Designing a nanobody against a peptidase C39 domain-containing protein

The target is a peptidase C39 domain-containing protein, possibly a single domain of it, with the sequence: MWIKYNANPVANRVEDCAIRAVAVALDISWEYAFDLIAKNAKEMGNVMHSNAVFGSVLRQHGFKRFIVPNSCPDCYSLIDFCMDNPEGVYVVGLDSHVVAVIDGNYIDTWDSGNEIPIYYWKEIENGI

The starting nanobody, numbered sequentially rather than by an antibody scheme, is: QVQLQESGGGLVQAGGSLRLSCAASGRLFQYLIVGWYRQAPGKEREFVATINTKGRTKYADSVKGRFTISRDNAKNTVYLQMNSLKPEDTAVYYCAAGPDYNEYYPSTDESDYDYWGQGTQVTVSS

This is the structural model for those sequences.
Amino acid sequence: MWIKYNANPVANRVEDCAIRAVAVALDISWEYAFDLIAKNAKEMGNVMHSNAVFGSVLRQHGFKRFIVPNSCPDCYSLIDFCMDNPEGVYVVGLDSHVVAVIDGNYIDTWDSGNEIPIYYWKEIENGI
Amino acid sequence: QVQLQESGGGLVQAGGSLRLSCAASGRLFQYLIVGWYRQAPGKEREFVATINTKGRTKYADSVKGRFTISRDNAKNTVYLQMNSLKPEDTAVYYCAAGPDYNEYYPSTDESDYDYWGQGTQVTVSS
């Protein structure tokens, strides 16, 4: 299910999807997510929206990365991902976007449900 | 999945006050609009108050100025402070939650609320 939400306290309609997704997935403020990602970006010599950079923050917080093998025309949508994963915390990589998923709900500023997952991060806890 | 549990209902004399609480389970609560509905015996369920994810509130005209809704996302809880209670406020009060599709205009449409509590009885004696 789509849950409309903007974690950014300052602006809407800006290119901050990685920061928003990390903030939601880690249950932290947008500002703190920004600080964590910015620290890793500086250490890695890369931009904050790089998959490697914000992904390193997720890895440091107990997430693990998985590939979604997608073939069109029978594309596997974000809605399909949520239906198949009704429990847990994820950060899902789409073609040009990143979104947090909590218990089968994608939390985004617009309805991204028809977008196509290419990878995801899953929160790993003892007893998964 | 969100489960809602109301508490704080009871018997009170007219002019009195009660504070209802709605406690939620799960990780989704802070992303949802939360409202209160009430149903008196033999009547349709009616809107009371709602508070969205940005803290904007809306009240039914019958309770405006007497009731105050608030939320504490750290405790996964919404409160309804009910003052100057009247016998016509007697009802079962339900907590309800759903997606917040309009940050400026909190929904009062019952069909926009996907999760419902079991209700708590409020009885106001004259």

All structures and effects on binding here are computed, not measured, and reflect how a predictive model rates each interface.

The first design carries Leu32Val in CDR1 and scores far below the starting sequence. Leu32 rests against Ile3, in a strand of the target, whereas the valine variant cannot be placed reliably on the target. Valine is shorter and branches closer to the backbone, so it may fail to reach this partner. The starting nanobody remains the parent sequence, which is replaced only when a design scores above it.

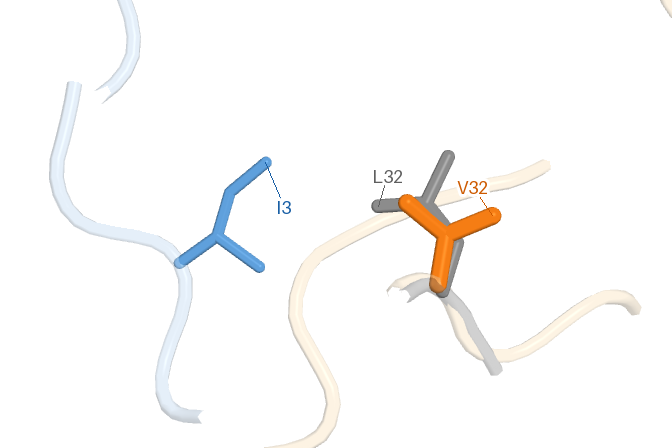
Leu32Val is shown beside target Ile3, with the old side chain in gray, the new one in orange and the target in blue. These views use one predicted model apiece and draw its polar contacts as dashes; the discussion ignores those that don't recur across predictions.

Leu28Glu, also in CDR1, is strongly disfavored by the calculation. Leu28 nestles among target Ile3, Ile102 and Asn105, and with glutamate no dependable binding mode emerges. A likely reason is the cost of stripping water from a carboxylate to set it against two isoleucines.

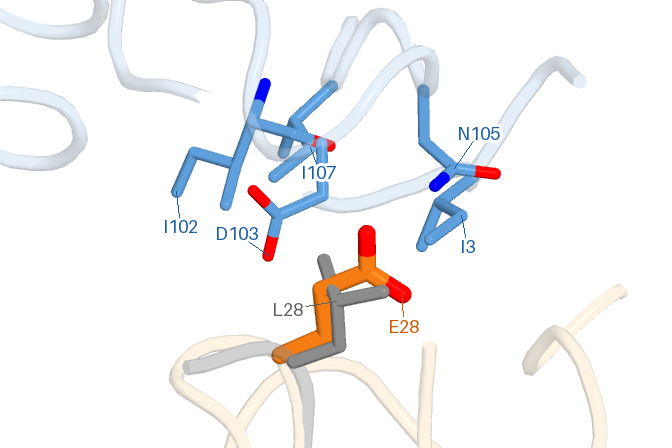
Leu28Glu is overlaid on the parent's pose, with target Ile3, Ile102, Asp103, Asn105 and Ile107.

With Tyr31Leu, the modelled interface deteriorates. This CDR1 tyrosine lies against target Tyr5, Val24, Ile102 and Ile107, where a loop, a helix and strands meet. The variant's placement is uncertain, but leucine, although hydrophobic, probably cannot span this patch as a broad aromatic ring does.

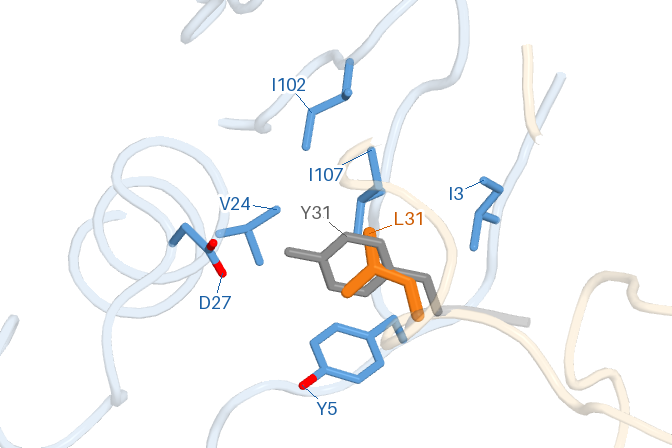
Tyr31Leu is shown among target Ile3, Tyr5, Val24, Asp27, Ile102 and Ile107.

A design combining Arg27Tyr, Leu28Gln and Lys54Arg is expected to be a much weaker binder. In the parent sequence, Arg27 leans on target Val89, Leu28 meets the target's isoleucines, and Lys54 in CDR2 forms a hydrogen bond to the backbone of target Asn6. The variant has no well-defined pose, and this comparison cannot divide the loss among its substitutions.

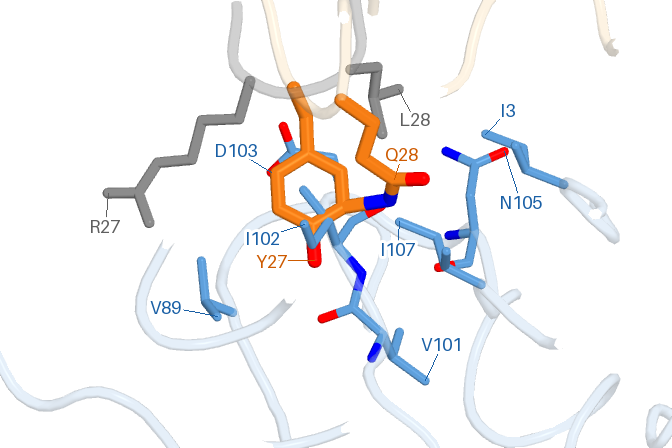
Leu28Gln and Arg27Tyr are overlaid on the parent's pose, near target residues including Ile3, Val89, Ile102 and Asn105.

Together, Leu28Tyr, Tyr31Ile and Asp114Tyr score far below the parent sequence. Leu28 and Tyr31 share target Ile102, while Asp114 in CDR3 only grazes target Met1. Enlarging one CDR1 side chain and shrinking the other may spoil their joint fit, though the new complex is too uncertain to show this.

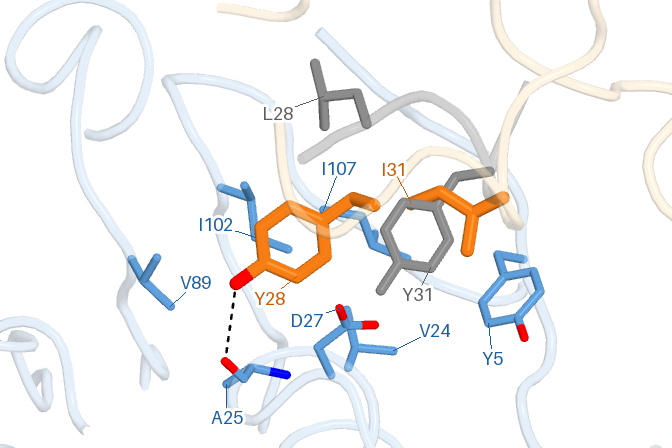
Tyr31Ile and Leu28Tyr appear with target residues including Tyr5, Val24, Val89, Ile102 and Ile107.

Leu28Met is expected to hurt binding. Methionine keeps leucine's partners and also reaches target Ile107. Elsewhere, Arg27 gains a hydrogen bond to the backbone of target Ala25 and Asp114 settles against target Met1, while Lys54 loses its bond to target Asn6. These contacts do not readily explain the decline, although ordering a flexible methionine may carry a cost.

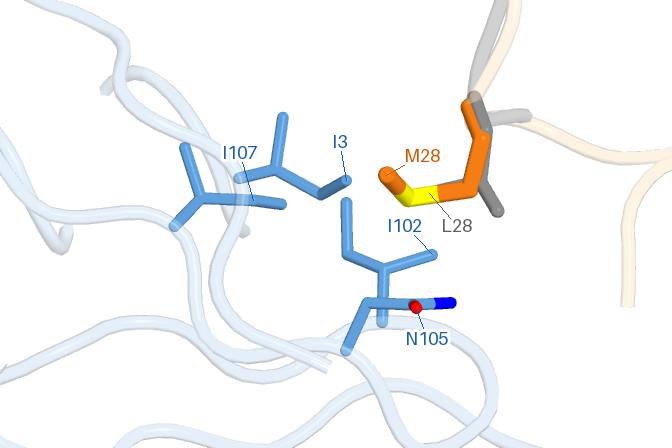
Leu28Met is shown with target Ile3, Ile102, Asn105 and Ile107.

Ile33Leu is favored by the calculation and enters the parent sequence. Neither side chain at this CDR1 position makes lasting contact with the target. However, Arg27 gains a hydrogen bond to the backbone of target Val24, and Tyr101 in CDR3 gains one to the backbone of target Trp2. In exchange, Arg27 leaves target Val89 and Tyr31 leaves target Ile102. The benefit is presumably indirect, through a change in how the loops sit.

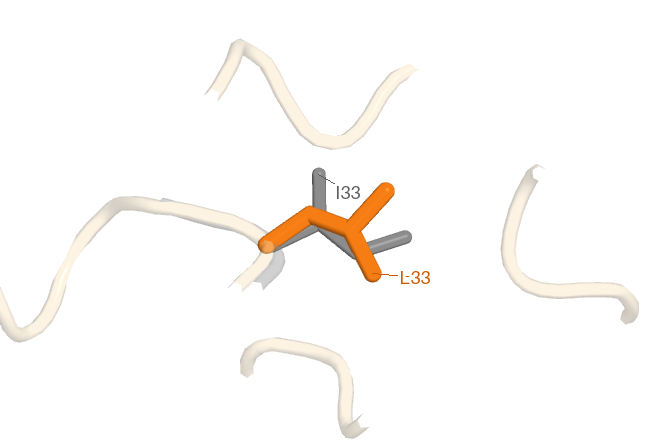
Ile33Leu is shown with no target residue close enough to draw.

When Arg27Thr, Tyr31Asp and Tyr101Trp are made together, the modelled interface deteriorates sharply. In the parent sequence, Arg27 bonds to the backbone of target Val24 and Ala25, Tyr31 covers target Tyr5, Val24 and Ile107, and Tyr101 lies along target Trp2 and Lys4. No credible complex is found for the variant. Aspartate on a hydrophobic patch is a plausible cause, but the shorter threonine or bulkier tryptophan could also contribute.

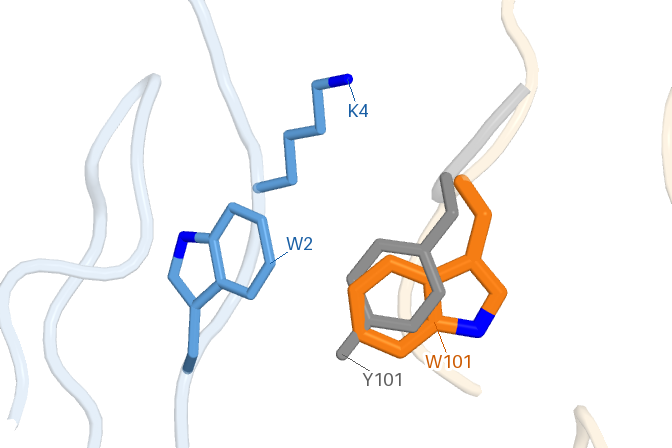
Tyr101Trp is overlaid on the parent's pose beside target Trp2 and Lys4.

The Asp114Asn design scores above the parent sequence, and the substitution is carried forward with Ile33Leu. Asparagine, like aspartate, only brushes target Met1, so the contacts leave the gain unexplained. Because the two side chains are similar in shape, removal of the negative charge may be what matters.

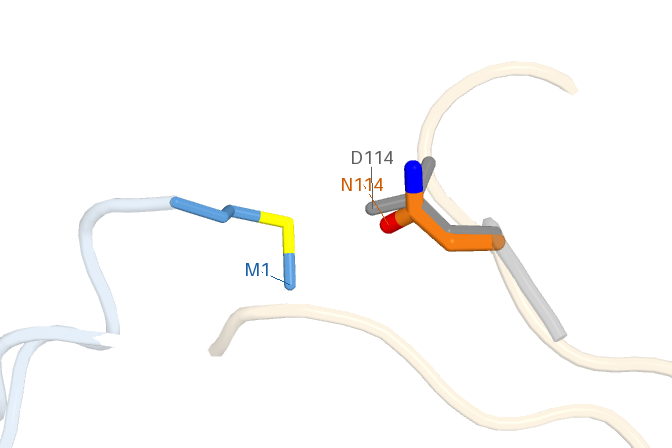
Asp114Asn is shown beside target Met1.

The calculation disfavors Leu32Phe. Phenylalanine still meets target Ile3, but the neighboring Tyr31 loses contact with target Ile107, suggesting that the larger ring disturbs the packing of CDR1. Since valine also fared poorly, position 32 appears to need leucine's particular size and shape.

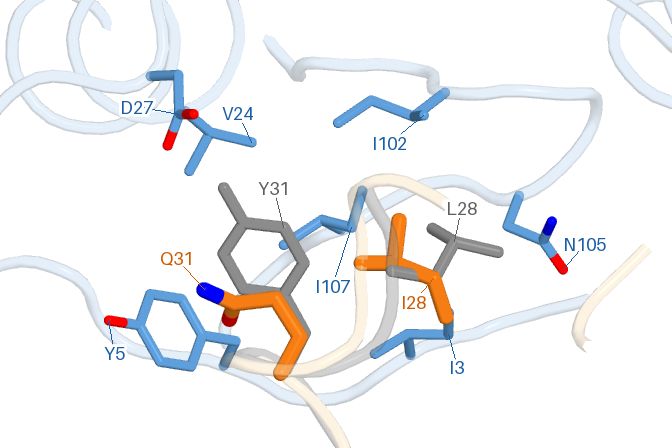
Leu32Phe is shown beside target Ile3.

Leu28Ile, Tyr31Gln and Tyr101Leu give a design expected to bind far more weakly. They alter the branching of the side chain against target Ile3 and Ile102, put a polar amide in place of the ring against target Val24, and remove the ring beside target Trp2. Any of these could undermine packing, and the variant yields no trustworthy structure to distinguish them.

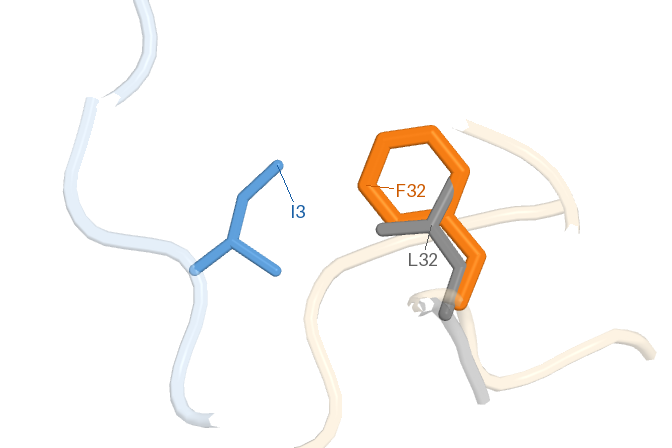
Tyr31Gln and Leu28Ile are overlaid on the parent's pose, near target residues including Ile3, Tyr5, Val24, Ile102 and Ile107.

The combination of Leu28Val, Leu32Pro and Tyr101Phe is heavily disfavored. Both leucines contact target Ile3 in the parent sequence and Tyr101 contacts target Trp2 and Lys4, whereas the variant's position is unresolved. Valine shortens a side chain, proline restricts the backbone and phenylalanine lacks a hydroxyl, but their separate effects are unknown.

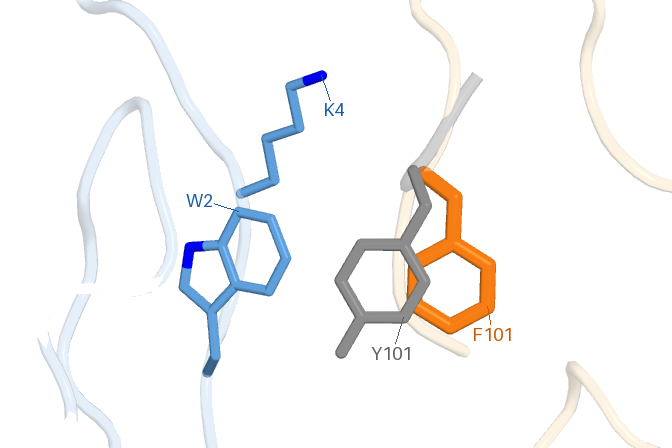
Tyr101Phe is overlaid on the parent's pose with target Trp2 and Lys4.

A design with Leu32Val, Lys54Thr and Asp100Trp scores far below the parent sequence. Beforehand, Leu32 presses on target Ile3, while Lys54 and Asp100 only skim target Asn6 and Lys4, respectively. Afterward, no reliable arrangement is predicted. Leu32Val was very damaging alone and may suffice to explain the result, so little can be concluded about the other two.

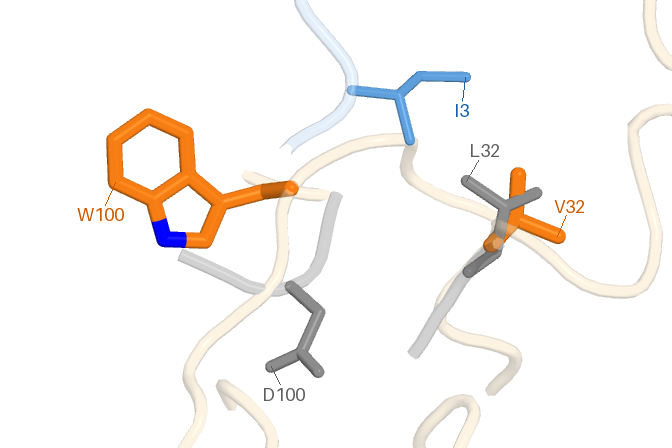
Leu32Val and Asp100Trp are shown with target Ile3.

With Val34Leu, Glu103Asp and Tyr105Glu, the modelled interface improves, and all three join the parent sequence. None of the original residues holds a steady contact with the target, but the binder's new Asp103 in CDR3 forms a salt bridge with target Lys4. Leu34 and Glu105 still have no consistent partner. Arg27 returns to target Val89, giving up its bond to target Val24, and Tyr31 regains target Ile102. The salt bridge is an attractive explanation, although no design tests Glu103Asp alone.

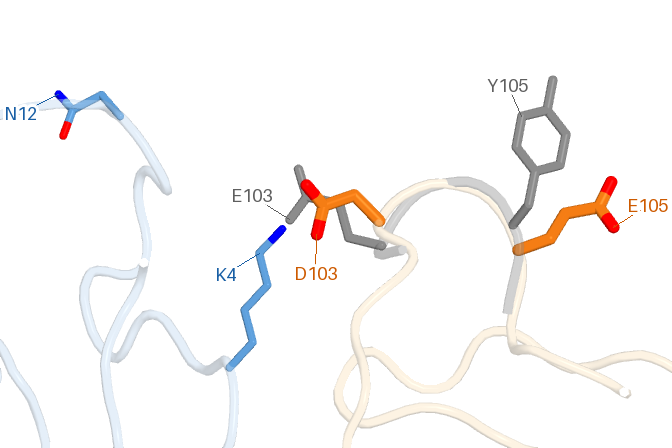
Glu103Asp and Tyr105Glu are shown with target Lys4 and Asn12.

Lys54Asp scores about level with the parent sequence and is not retained. Lys54 now makes only glancing contact with target Asn6, and aspartate makes none that persists. Tolerance of a charge reversal suggests that this CDR2 position contributes little.

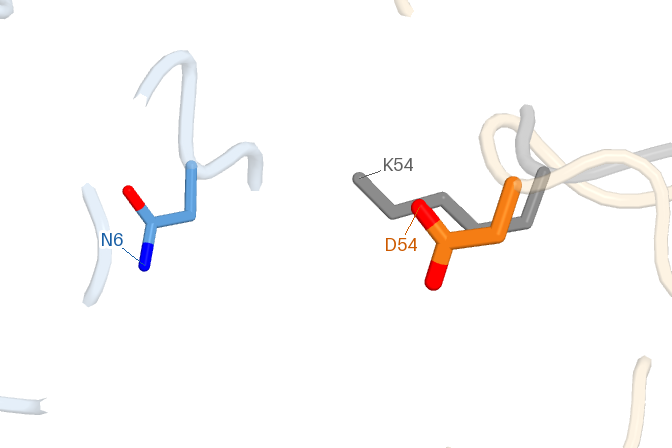
Lys54Asp is shown near target Asn6.

Leu28Gln on its own is expected to hurt binding severely. Leucine's fit against target Ile3, Ile102 and Asn105 gives way to a complex that cannot be modelled with confidence. Glutamine is neutral yet fares as poorly as glutamate did, which suggests that this site rejects polarity even without charge. This substitution could also account for the earlier loss alongside Arg27Tyr and Lys54Arg.

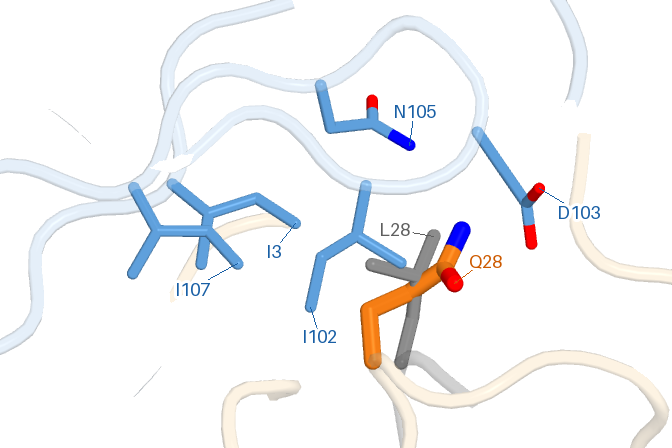
Leu28Gln is shown with target Ile3, Ile102, Asp103, Asn105 and Ile107.

The best design overall carries Ile33Leu, Val34Leu, Glu103Asp, Tyr105Glu and Asp114Asn. It scores far above the starting nanobody, and its interface is predicted with moderate confidence. Its sequence is: QVQLQESGGGLVQAGGSLRLSCAASGRLFQYLLLGWYRQAPGKEREFVATINTKGRTKYADSVKGRFTISRDNAKNTVYLQMNSLKPEDTAVYYCAAGPDYNDYEPSTDESDYNYWGQGTQVTVSS

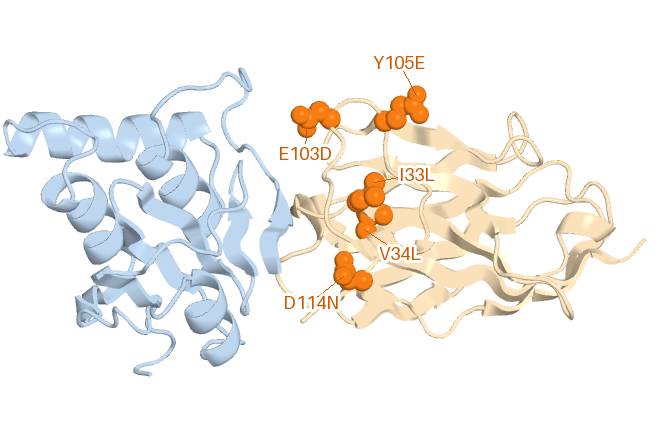
The whole final complex is shown with the target in pale blue, the binder in pale orange and the side chains that differ from the start as orange spheres.

Against this target, the predictions favor a CDR1 that closely fits the hydrophobic surface around target Ile3, Val24, Ile102 and Ile107. Leucine at binder positions 28 and 32 and tyrosine at 31 outscore every alternative tried. Beside them, Arg27 rests on target Val89 and Gln30 forms a hydrogen bond with target Asp27, though neither is varied alone.

In CDR3, the favored design follows the target's first strand. Tyr101 lies against target Trp2 and Lys4 and bonds to the backbone of the former, the binder's acidic Asp103 pairs with target Lys4, and Pro99, a neutral Asn114 and Tyr115 gather against target Met1.

The calculations argue against polar or charged residues and even methionine at binder position 28, loss of the aromatic ring at 31, and smaller or larger side chains at 32. They favor keeping this core intact and making changes around it, at positions that begin with little or no contact with the target.